# Fitting a helical minibinder to a glutaredoxin's mixed surface

The target is a bacterial glutaredoxin, a small redox protein whose active site carries a Cys-Phe-Tyr-Cys motif. The site studied here sits around that motif and poses a mixed problem. Target Phe15 and Ile18 offer greasy surface, Arg12 and Lys21 carry positive charge, and the loop from Ser11 to Cys14 exposes backbone that wants hydrogen-bonding partners. A binder has to satisfy all three at once.

Everything below, structures and binding effects alike, was computed; nothing was measured in a lab.

Target sequence: MRQAEVVVYLSRSCFYCIRAKHLLHNKGVSYASIIVDSDPALWDEMEARSGRSTVPQIFIDKHPIGGFSDMAELDRQGLLNPLLFPTTD

The starting binder is a 70-residue minibinder that meets the target mainly through its helices 2 and 3.

Starting binder: NPLLALMTPEMLRLLYDHFKEMGFEINSEESYRAFANIFRQPVEAEGKPPPSEEEIREAYEVFVRFQRSQ

This is the structural model for those sequences.
């Protein structure tokens, strides 16, 4: 198994961004942060990729999985770990 | 003050790590504004009235004390 590529769009004063980072940290996952504060181009990029205009937005292997509540729901269903740690095939 | 109940050791550690990553100076005006914005979000999402300035500042002082103890 490998770790998937994880990217999180977030802002500096965002409660649910902190919760998303905590969940990923507890999984032992490395992720890249894209800080959108005061950067309209990054906000536009996030919206184009996710279809949403709010932070956080989480991408796993370039697939948008949504915000914190979406990721937490996948975790409750036992579906998050297979996404984070896919087989190498 | 309901915000004080949120200032658990786990929450304080999460805030500490986040503020350090974002480059906030301890007890700066920018740090206070970010803290206030963060904690207005969960209260508003639950349909509760926003916390008072006094409630936010009290909780922030707990957080600053935690930061200085690290």
């Amino acid at each position: 198994m490998r770790q998937a590529e994880v990217v999180v769009y977030l802002s500096r004063s965002c409660f649910y961004c902190i919760r998303a980072k905590h969940l990923l940290h507890n999984k032992g996952v490395s992720y890249a942060s894209i800080i959108v504060d005061s950067d309209p181009a990054l906000w536009d990029e996030m919206e184009a990729r996710s279809g949403r205009s709010t932070v956080p937005q989480i991408f796993i292997d370039k697939h948008p999985i949504g915000g914190f509540s979406d990721m937490a729901e996948l975790d409750r269903q036992g579906l998050l770990n297979p996404l984070l740690f896919p087989t190498t095939d | 003050n309901p915000l004080l109940a949120l200032m658990t050791p786990e929450m304080l550690r999460l805030l500490y790590d986040h503020f350090k990553e974002m480059g906030f100076e301890i007890n700066s005006e920018e740090s206070y504004r970010a803290f206030a914005n963060i904690f207005r979000q969960p209260v508003e999402a639950e349909g509760k009235p926003p916390p008072s300035e006094e409630e936010i500042r009290e909780a922030y002082e707990v957080f600053v004390r935690f930061q200085r103890s690290q």

In this design, helix 2 sets Glu10 and Leu14 against target His22, His18 against Arg12, Ile18 and Lys21, and Met22 against Leu10, Arg12 and Ile35. Helix 3 brings Ile38, Gln41 and Pro42 to the Phe15 region, while Glu21 and Glu30 form salt bridges with Lys21 and Arg12.

## 1. Glu21Asp/Ile38Phe/Gln41Asn

This mutant was worth a look, because it was predicted to impair binding severely. The starting design remained the baseline. Glu21 had paired with target Lys21, Ile38 had packed against Ser13, Cys14, Phe15 and Ile18, and Gln41 had bonded to the backbone of Ser13 and Phe15. The mutant's placement was too uncertain to read new contacts. Shorter side chains at 21 and 41 may have lost reach, but the three effects can't be separated.

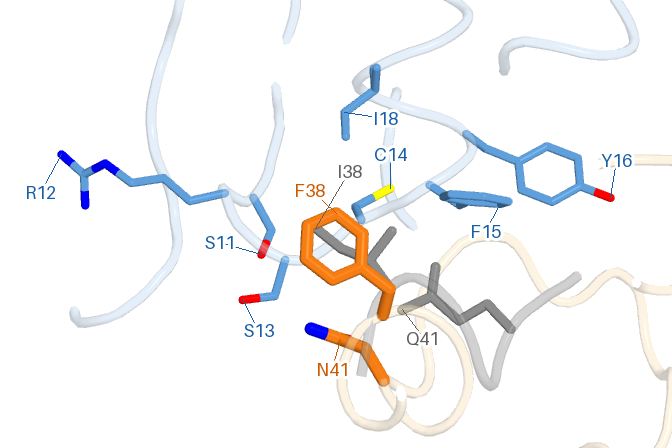
Ile38Phe and Gln41Asn near target residues Ser13, Phe15 and Ile18, with the old side chains in gray, the new ones in orange and the target's residues in blue. Here and below, any dashes link polar atoms that lie close in one sampled model; the text follows the consensus of the predictions, so the two can differ.

## 2. Met11Asn/Leu14Arg/Ala34Val

For this mutant, predicted binding to the target was far lower, so the baseline stood. On helix 2, Leu14 had packed on target His22, while Met11 had no lasting contact. Ala34, on helix 3, only grazed Ser13. No trustworthy pose emerged for the replacements. One plausible cost is the positive charge of Arg14, placed in a neighborhood that already holds target Lys21.

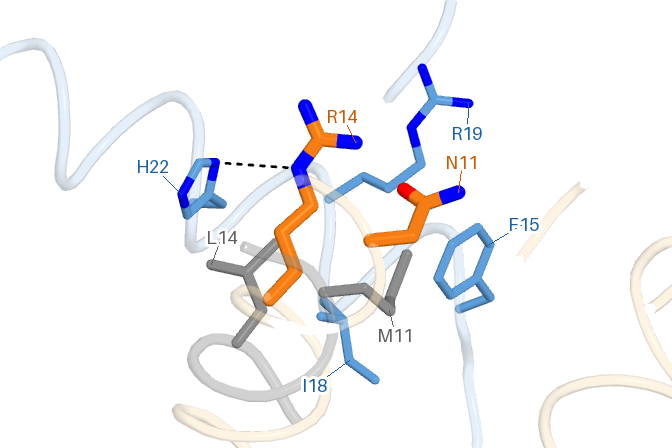
Leu14Arg and Met11Asn, shown with target residues Phe15, Ile18, Arg19 and His22.

## 3. Glu10Asp/Leu14Val/Phe24His

With the starting design as the baseline, this mutant raised predicted affinity for the target, and it became the new baseline. Asp10 left His22 for His25 and Asn26, and Val14 touched Lys21, His22 and His25. Elsewhere, Leu6 reached Phe15 and Met11 reached Ile18 and His22. There were losses too: His24 no longer held Arg12, and Met22 gave up Leu10, Ile35 and its backbone hydrogen bond to Arg12. This mixed ledger doesn't show which substitution helped.

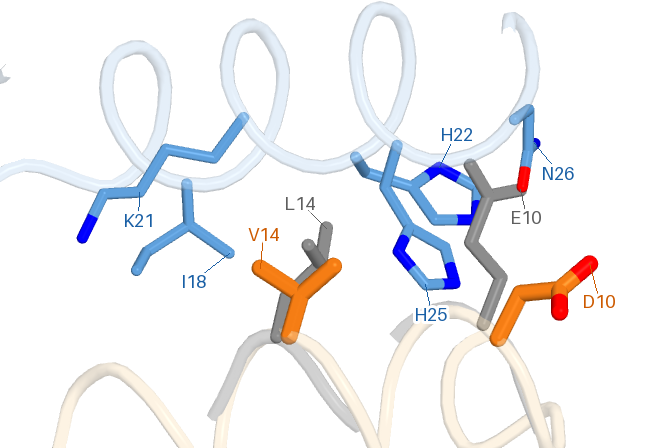
Leu14Val and Glu10Asp beside target residues Lys21, His22, His25 and Asn26, with the old binder laid onto the new pose.

## 4. Val14Asp/Met22Asp/Pro42Leu

This mutant seemed, in the predictions, to diminish affinity greatly, and the baseline was kept. Asp14 gained a hydrogen bond to target His22 but lost Lys21 and His25. Asp22 stayed against Arg12, as Met22 had, and Leu42 stayed on Phe15. The binder also shifted, costing Leu6 its contact with Phe15. Replacing two apolar side chains with charged ones probably sacrificed greasy packing, though the contacts alone don't prove it.

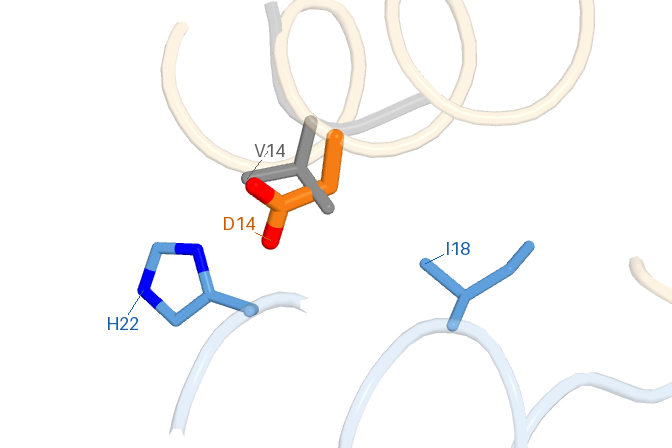
Val14Asp with target residues Ile18 and His22, the old binder laid onto the new pose.

## 5. Asp10Tyr/Pro42Tyr

Note: this mutant was expected to weaken the complex with the target, and the baseline did not change. Tyr10 traded His25 and Asn26 for packing and a hydrogen bond at His22. Tyr42 still covered Phe15, just as proline had. Met22 even recovered Leu10 and its backbone bond to Arg12, while Leu6 lost Phe15 and Met11 moved from Ile18 and His22 to Phe15. The contacts don't explain the predicted drop.

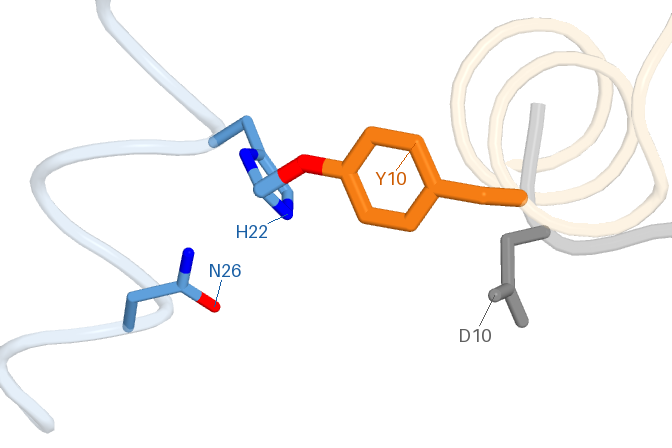
Asp10Tyr near target residues His22 and Asn26, with the old binder laid onto the new pose.

## 6. Ile38Thr/Phe39Val/Gln41Leu

This helix 3 mutant was worth a look, because it was predicted to impair binding badly; the baseline stayed put. Ile38 had packed on target Ser13, Phe15 and Ile18, Phe39 had covered Phe15, and Gln41 had bonded to the backbone of Ser13 and Phe15. The new pose was too unsure to interpret. Leucine cannot make the hydrogen bonds of glutamine's side chain, which may be part of the cost.

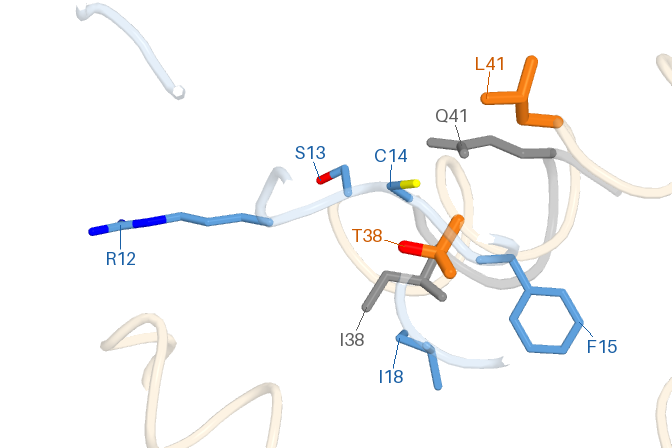
Ile38Thr and Gln41Leu around target residues Ser13, Phe15 and Ile18.

## 7. Val14Phe/His18Phe/Ala59Val

For this mutant, predicted binding was much lower, leaving the baseline in place. Phe14 kept Val14's contacts with Lys21, His22 and His25 and added Ile18. Phe18 still packed on Arg12 and Ile18, but the hydrogen bonds of His18 to Lys21 and to the backbone of Arg12 were gone. Position 59 touched nothing before or after. A likely factor is that phenylalanine's side chain has no polar group to replace those bonds.

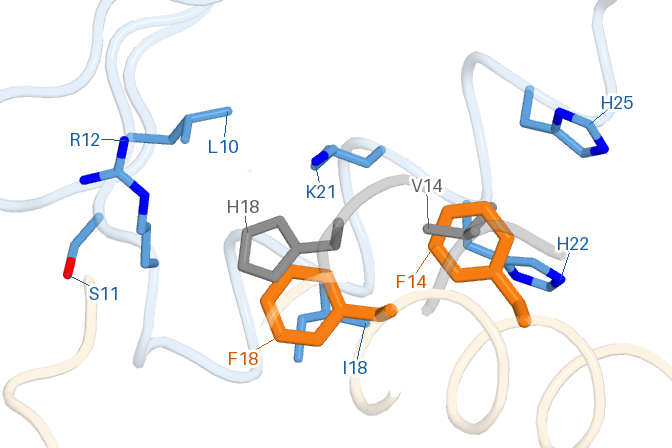
Val14Phe and His18Phe with target residues Arg12, Ile18, Lys21 and His22.

## 8. Ile38Arg/Phe39Leu

Against the baseline, this mutant sharply lowered predicted affinity for the target and was not carried forward. Ile38 had sat on target Ser13, Phe15 and Ile18, with Phe39 also on Phe15. Neither new side chain could be placed reliably. Arg38 would bring charge to a spot where isoleucine had met apolar side chains, a probable penalty.

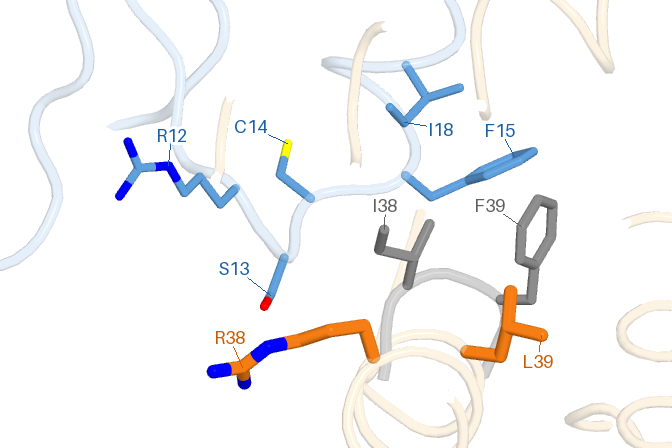
Ile38Arg and Phe39Leu near target residues Ser13, Phe15 and Ile18, with the mutant laid onto the earlier design's pose.

## 9. Asp10Glu/Val14Leu/Asn37Arg

This mutant seemed to diminish predicted affinity by a wide margin, so the baseline held. Glu10 regained its hydrogen bond and packing at His22, and Arg37 packed on Ser13, which Asn37 had only brushed. Leu14, however, kept His22 alone, without Lys21 or His25, and Met11 lost both Ile18 and His22. Those losses may matter, but no single substitution can be blamed.

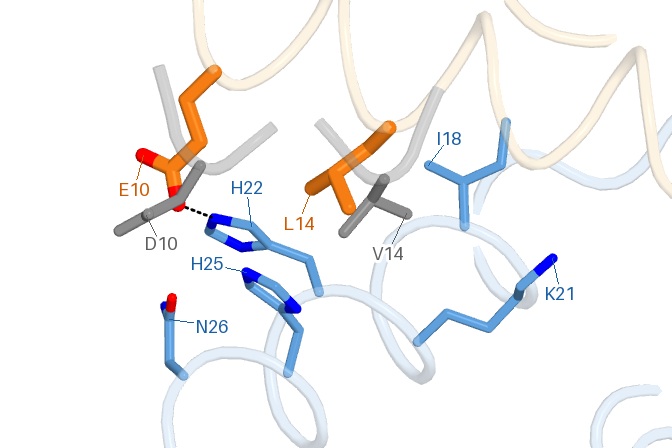
Val14Leu and Asp10Glu beside target residues Lys21, His22, His25 and Asn26.

## 10. Asp10Glu/Ile38Ala

Note: this mutant was expected to weaken the complex with the target severely. The baseline was retained. Asp10 had packed on His25 and Asn26, and Ile38 on Ser13, Phe15 and Ile18; the replacements had no dependable pose. Alanine is much smaller than isoleucine, so it probably left part of that apolar surface uncovered.

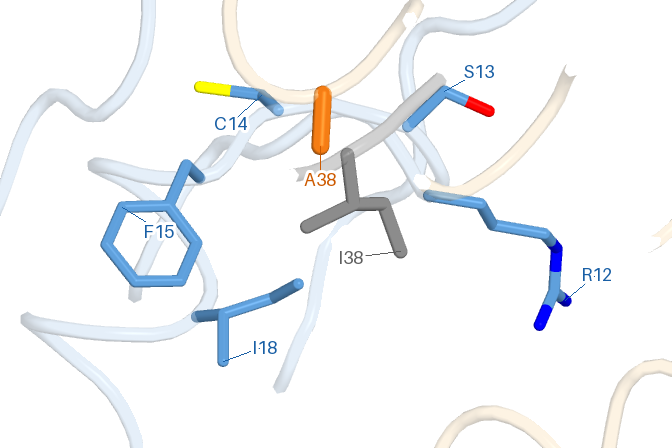
Ile38Ala with target residues Ser13, Phe15 and Ile18.

## 11. Met22Tyr/Asn37His/Ile38Met

This mutant was worth a look, because it was predicted to impair binding heavily, and the baseline went on unchanged. On paper its contacts looked good. Tyr22 added Ile35 to Arg12, His37 packed on Ser13, and Met38 kept isoleucine's partners while adding Cys14. The only listed loss was Arg13's packing on target His25. The contacts don't account for so large a drop.

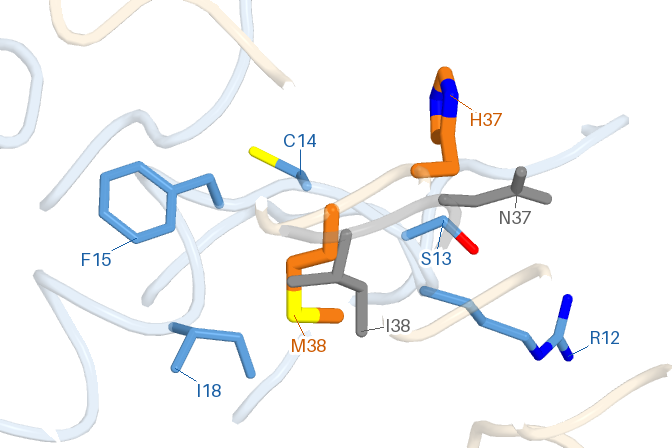
Ile38Met and Asn37His around target residues Ser13, Cys14, Phe15 and Ile18.

## 12. Leu15Gly/Met22Pro/Phe39Tyr

For this mutant, predicted binding was far lower, and the baseline remained. Leu15 had packed on target Ile18; Gly15 hardly met it. Pro22 lost Met22's contact with Arg12, while Tyr39 kept Phe15 and added Ile18. Glycine has no side chain with which to cover Ile18, a likely contributor alongside the loss at 22.

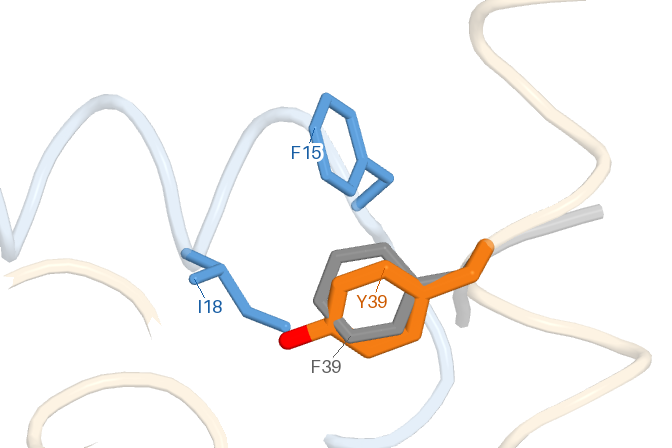
Phe39Tyr near target residues Phe15 and Ile18.

## 13. Leu15Phe/His24Phe/Pro42Met

Against the baseline, this mutant raised predicted affinity for the target, and it became the new baseline. The binder shifted. Its Phe15 moved from target Ile18 to target Phe15, Phe24 restored packing on Arg12, and Met42 stayed on Phe15. Val14 now reached Ile18, Glu21 bonded to Ser33, and Met22 recovered Leu10. In exchange, Leu6, Asp10 and Met11 lost contacts. Added aromatic surface may have helped, but the three substitutions weren't tested apart.

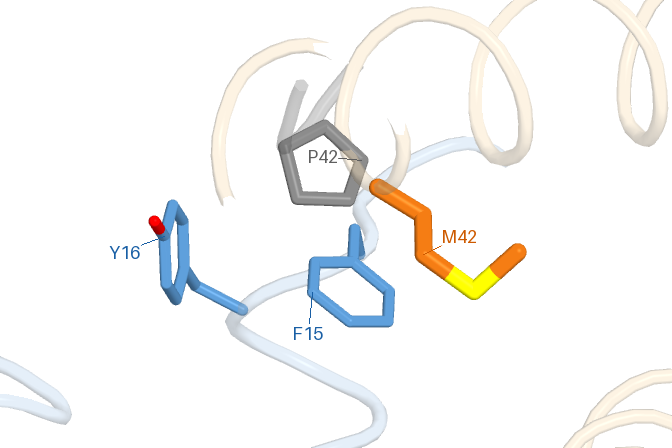
Pro42Met with target residues Phe15 and Tyr16.

## 14. Met22Phe/Gln41Met/Ala45Asn

This mutant seemed to diminish predicted affinity strongly, so the baseline stayed. Phe22 kept Leu10, Arg12 and Ile35 and added Ser11, but the backbone hydrogen bond from position 22 to Arg12 vanished. Met41 held Phe15 without glutamine's bonds to the backbone of Ser13 and Phe15. Asn45 kept Phe15 and gained a bond to Arg19. The loss of the amide at 41 is one plausible cause.

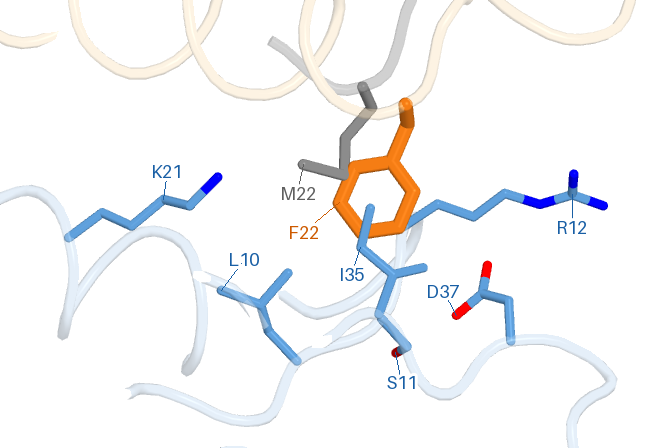
Met22Phe among target residues Leu10, Ser11, Arg12 and Ile35.

## 15. Phe24Tyr/Glu30Ala/Asn37His

Note: this mutant was expected to weaken the complex with the target markedly. It was set aside. Tyr24 stayed on Arg12 and His37 packed on Ser13, but Ala30 ended the salt bridge that Glu30 had made with Arg12. Binder Phe15 also left target Phe15, and Gln41 lost its bond to Ser13's backbone. Removing a negative charge facing arginine probably hurt.

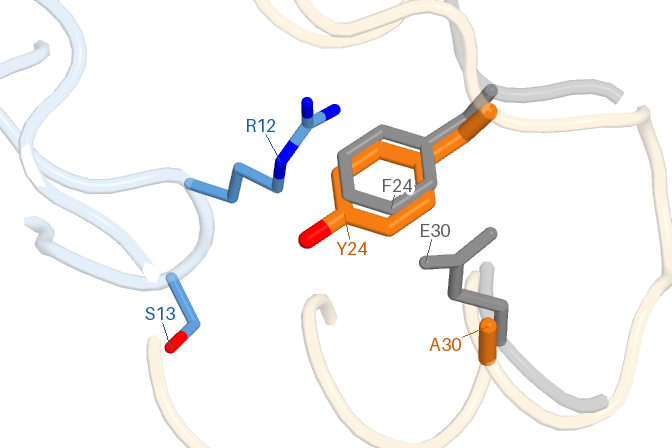
Phe24Tyr and Glu30Ala beside target residues Arg12 and Ser13.

## 16. Phe24Tyr/Gln41His/Met42Gln

This mutant was worth a look, because it was predicted to impair binding, and the baseline was kept. Tyr24 now only skimmed Arg12. His41 lost both of glutamine's backbone bonds and its packing on Phe15, keeping a faint touch on Ser13. Gln42 remained on Phe15, although its polar side chain may suit that ring less well than methionine. Binder Phe15 also lost its target partner.

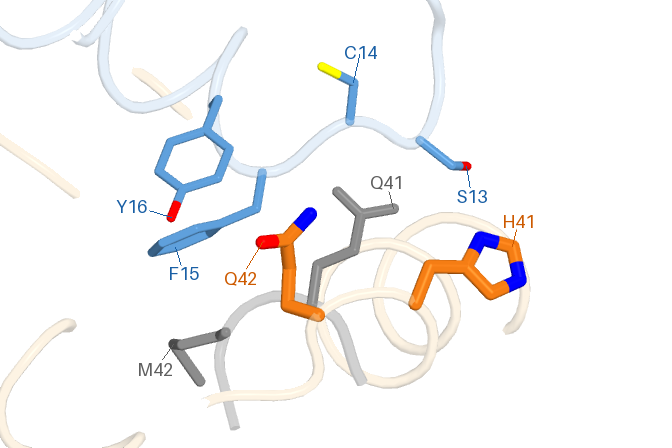
Gln41His and Met42Gln near target residues Ser13, Cys14, Phe15 and Tyr16.

## 17. Val14Ile/Met22Phe/Met42Ser

For this mutant, predicted binding to the target was lower, and the baseline survived. Ile14 kept Ile18 and His22, Phe22 kept Leu10, Arg12 and Ile35, and Ser42 still met Phe15. The losses were hydrogen bonds: position 22 to Arg12, Glu21 to Ser33, and Gln41 to Ser13's backbone. Serine, smaller and more polar than methionine, may also cover Phe15 less well.

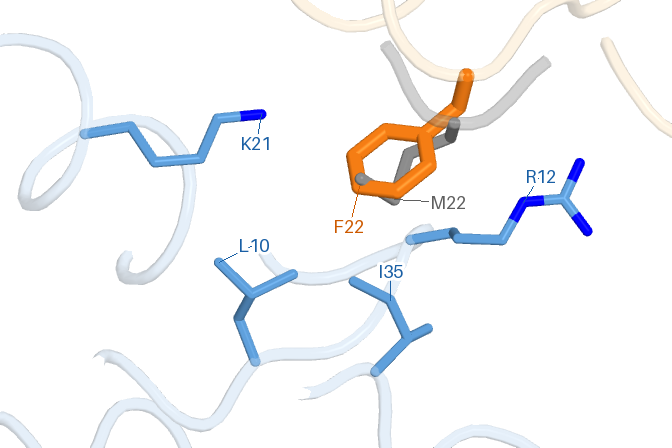
Met22Phe with target residues Leu10, Arg12, Lys21 and Ile35.

## 18. Asp10Glu/Asn37Arg

Against the baseline, this mutant raised predicted affinity for the target and replaced it. Asp10 had no lasting contact in that baseline; Glu10 packed on and hydrogen-bonded to His22. Arg37 packed on Ser13, which Asn37 had barely reached. Gln41 lost its bond to Ser13's backbone but kept the one to Phe15. Longer side chains probably explain the added reach. The same pair had appeared in mutant 9, alongside Val14Leu and on an earlier baseline, so its effect may depend on its surroundings.

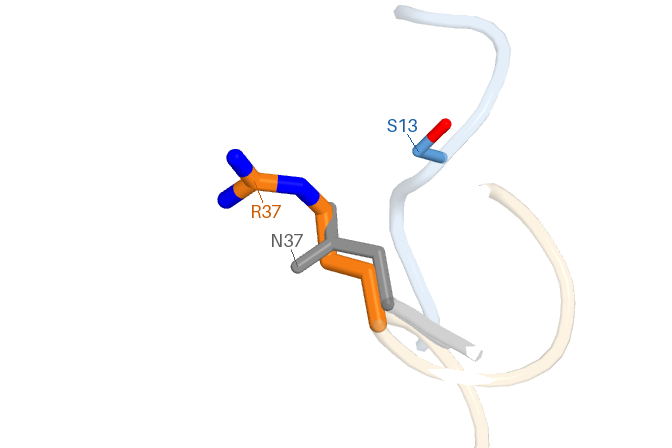
Asn37Arg beside target residue Ser13.

## The final design

Mutant 18 was the best overall, with predicted binding far stronger than the starting design's. It differs from the start by Leu14Val, Leu15Phe, Asn37Arg and Pro42Met; positions 10 and 24 returned to their original residues.

Final binder: NPLLALMTPEMLRVFYDHFKEMGFEINSEESYRAFARIFRQMVEAEGKPPPSEEEIREAYEVFVRFQRSQ

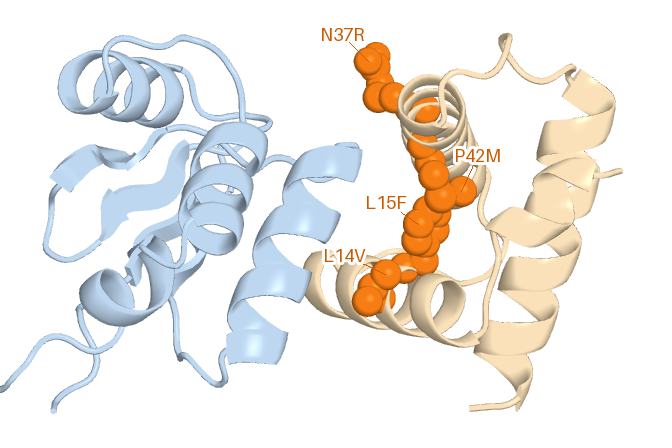
The whole final complex, with the target in pale blue, the binder in pale orange and the side chains that differ from the start as orange spheres.

## What this target wants from a binder

The predictions favor an apolar center with polar and charged contacts around it. At position 38, isoleucine covers Ser13, Cys14, Phe15 and Ile18; mutants carrying Phe, Thr, Arg, Ala or Met there all fell far behind, though always with other substitutions. Around target Phe15, the best design uses Phe15, Met42 and Ala45. Position 14 favors valine in these combinations, and position 22 favors methionine, since every mutant that replaced either one scored worse.

The polar contacts deserve equal care. Gln41 bonds to the loop backbone, and no replacement tried there did well. His18 serves Arg12 and Lys21, while Glu21 and Glu30 supply negative charge to Lys21 and Arg12. Glu10 suits His22 and Arg37 reaches Ser13, at least in the final setting.

The predictions advise against putting charge at 38, trading away the amide at 41, or removing the acid at 30. Because nearly every lesson comes from substitutions made together, single-substitution tests would be the best way to firm them up.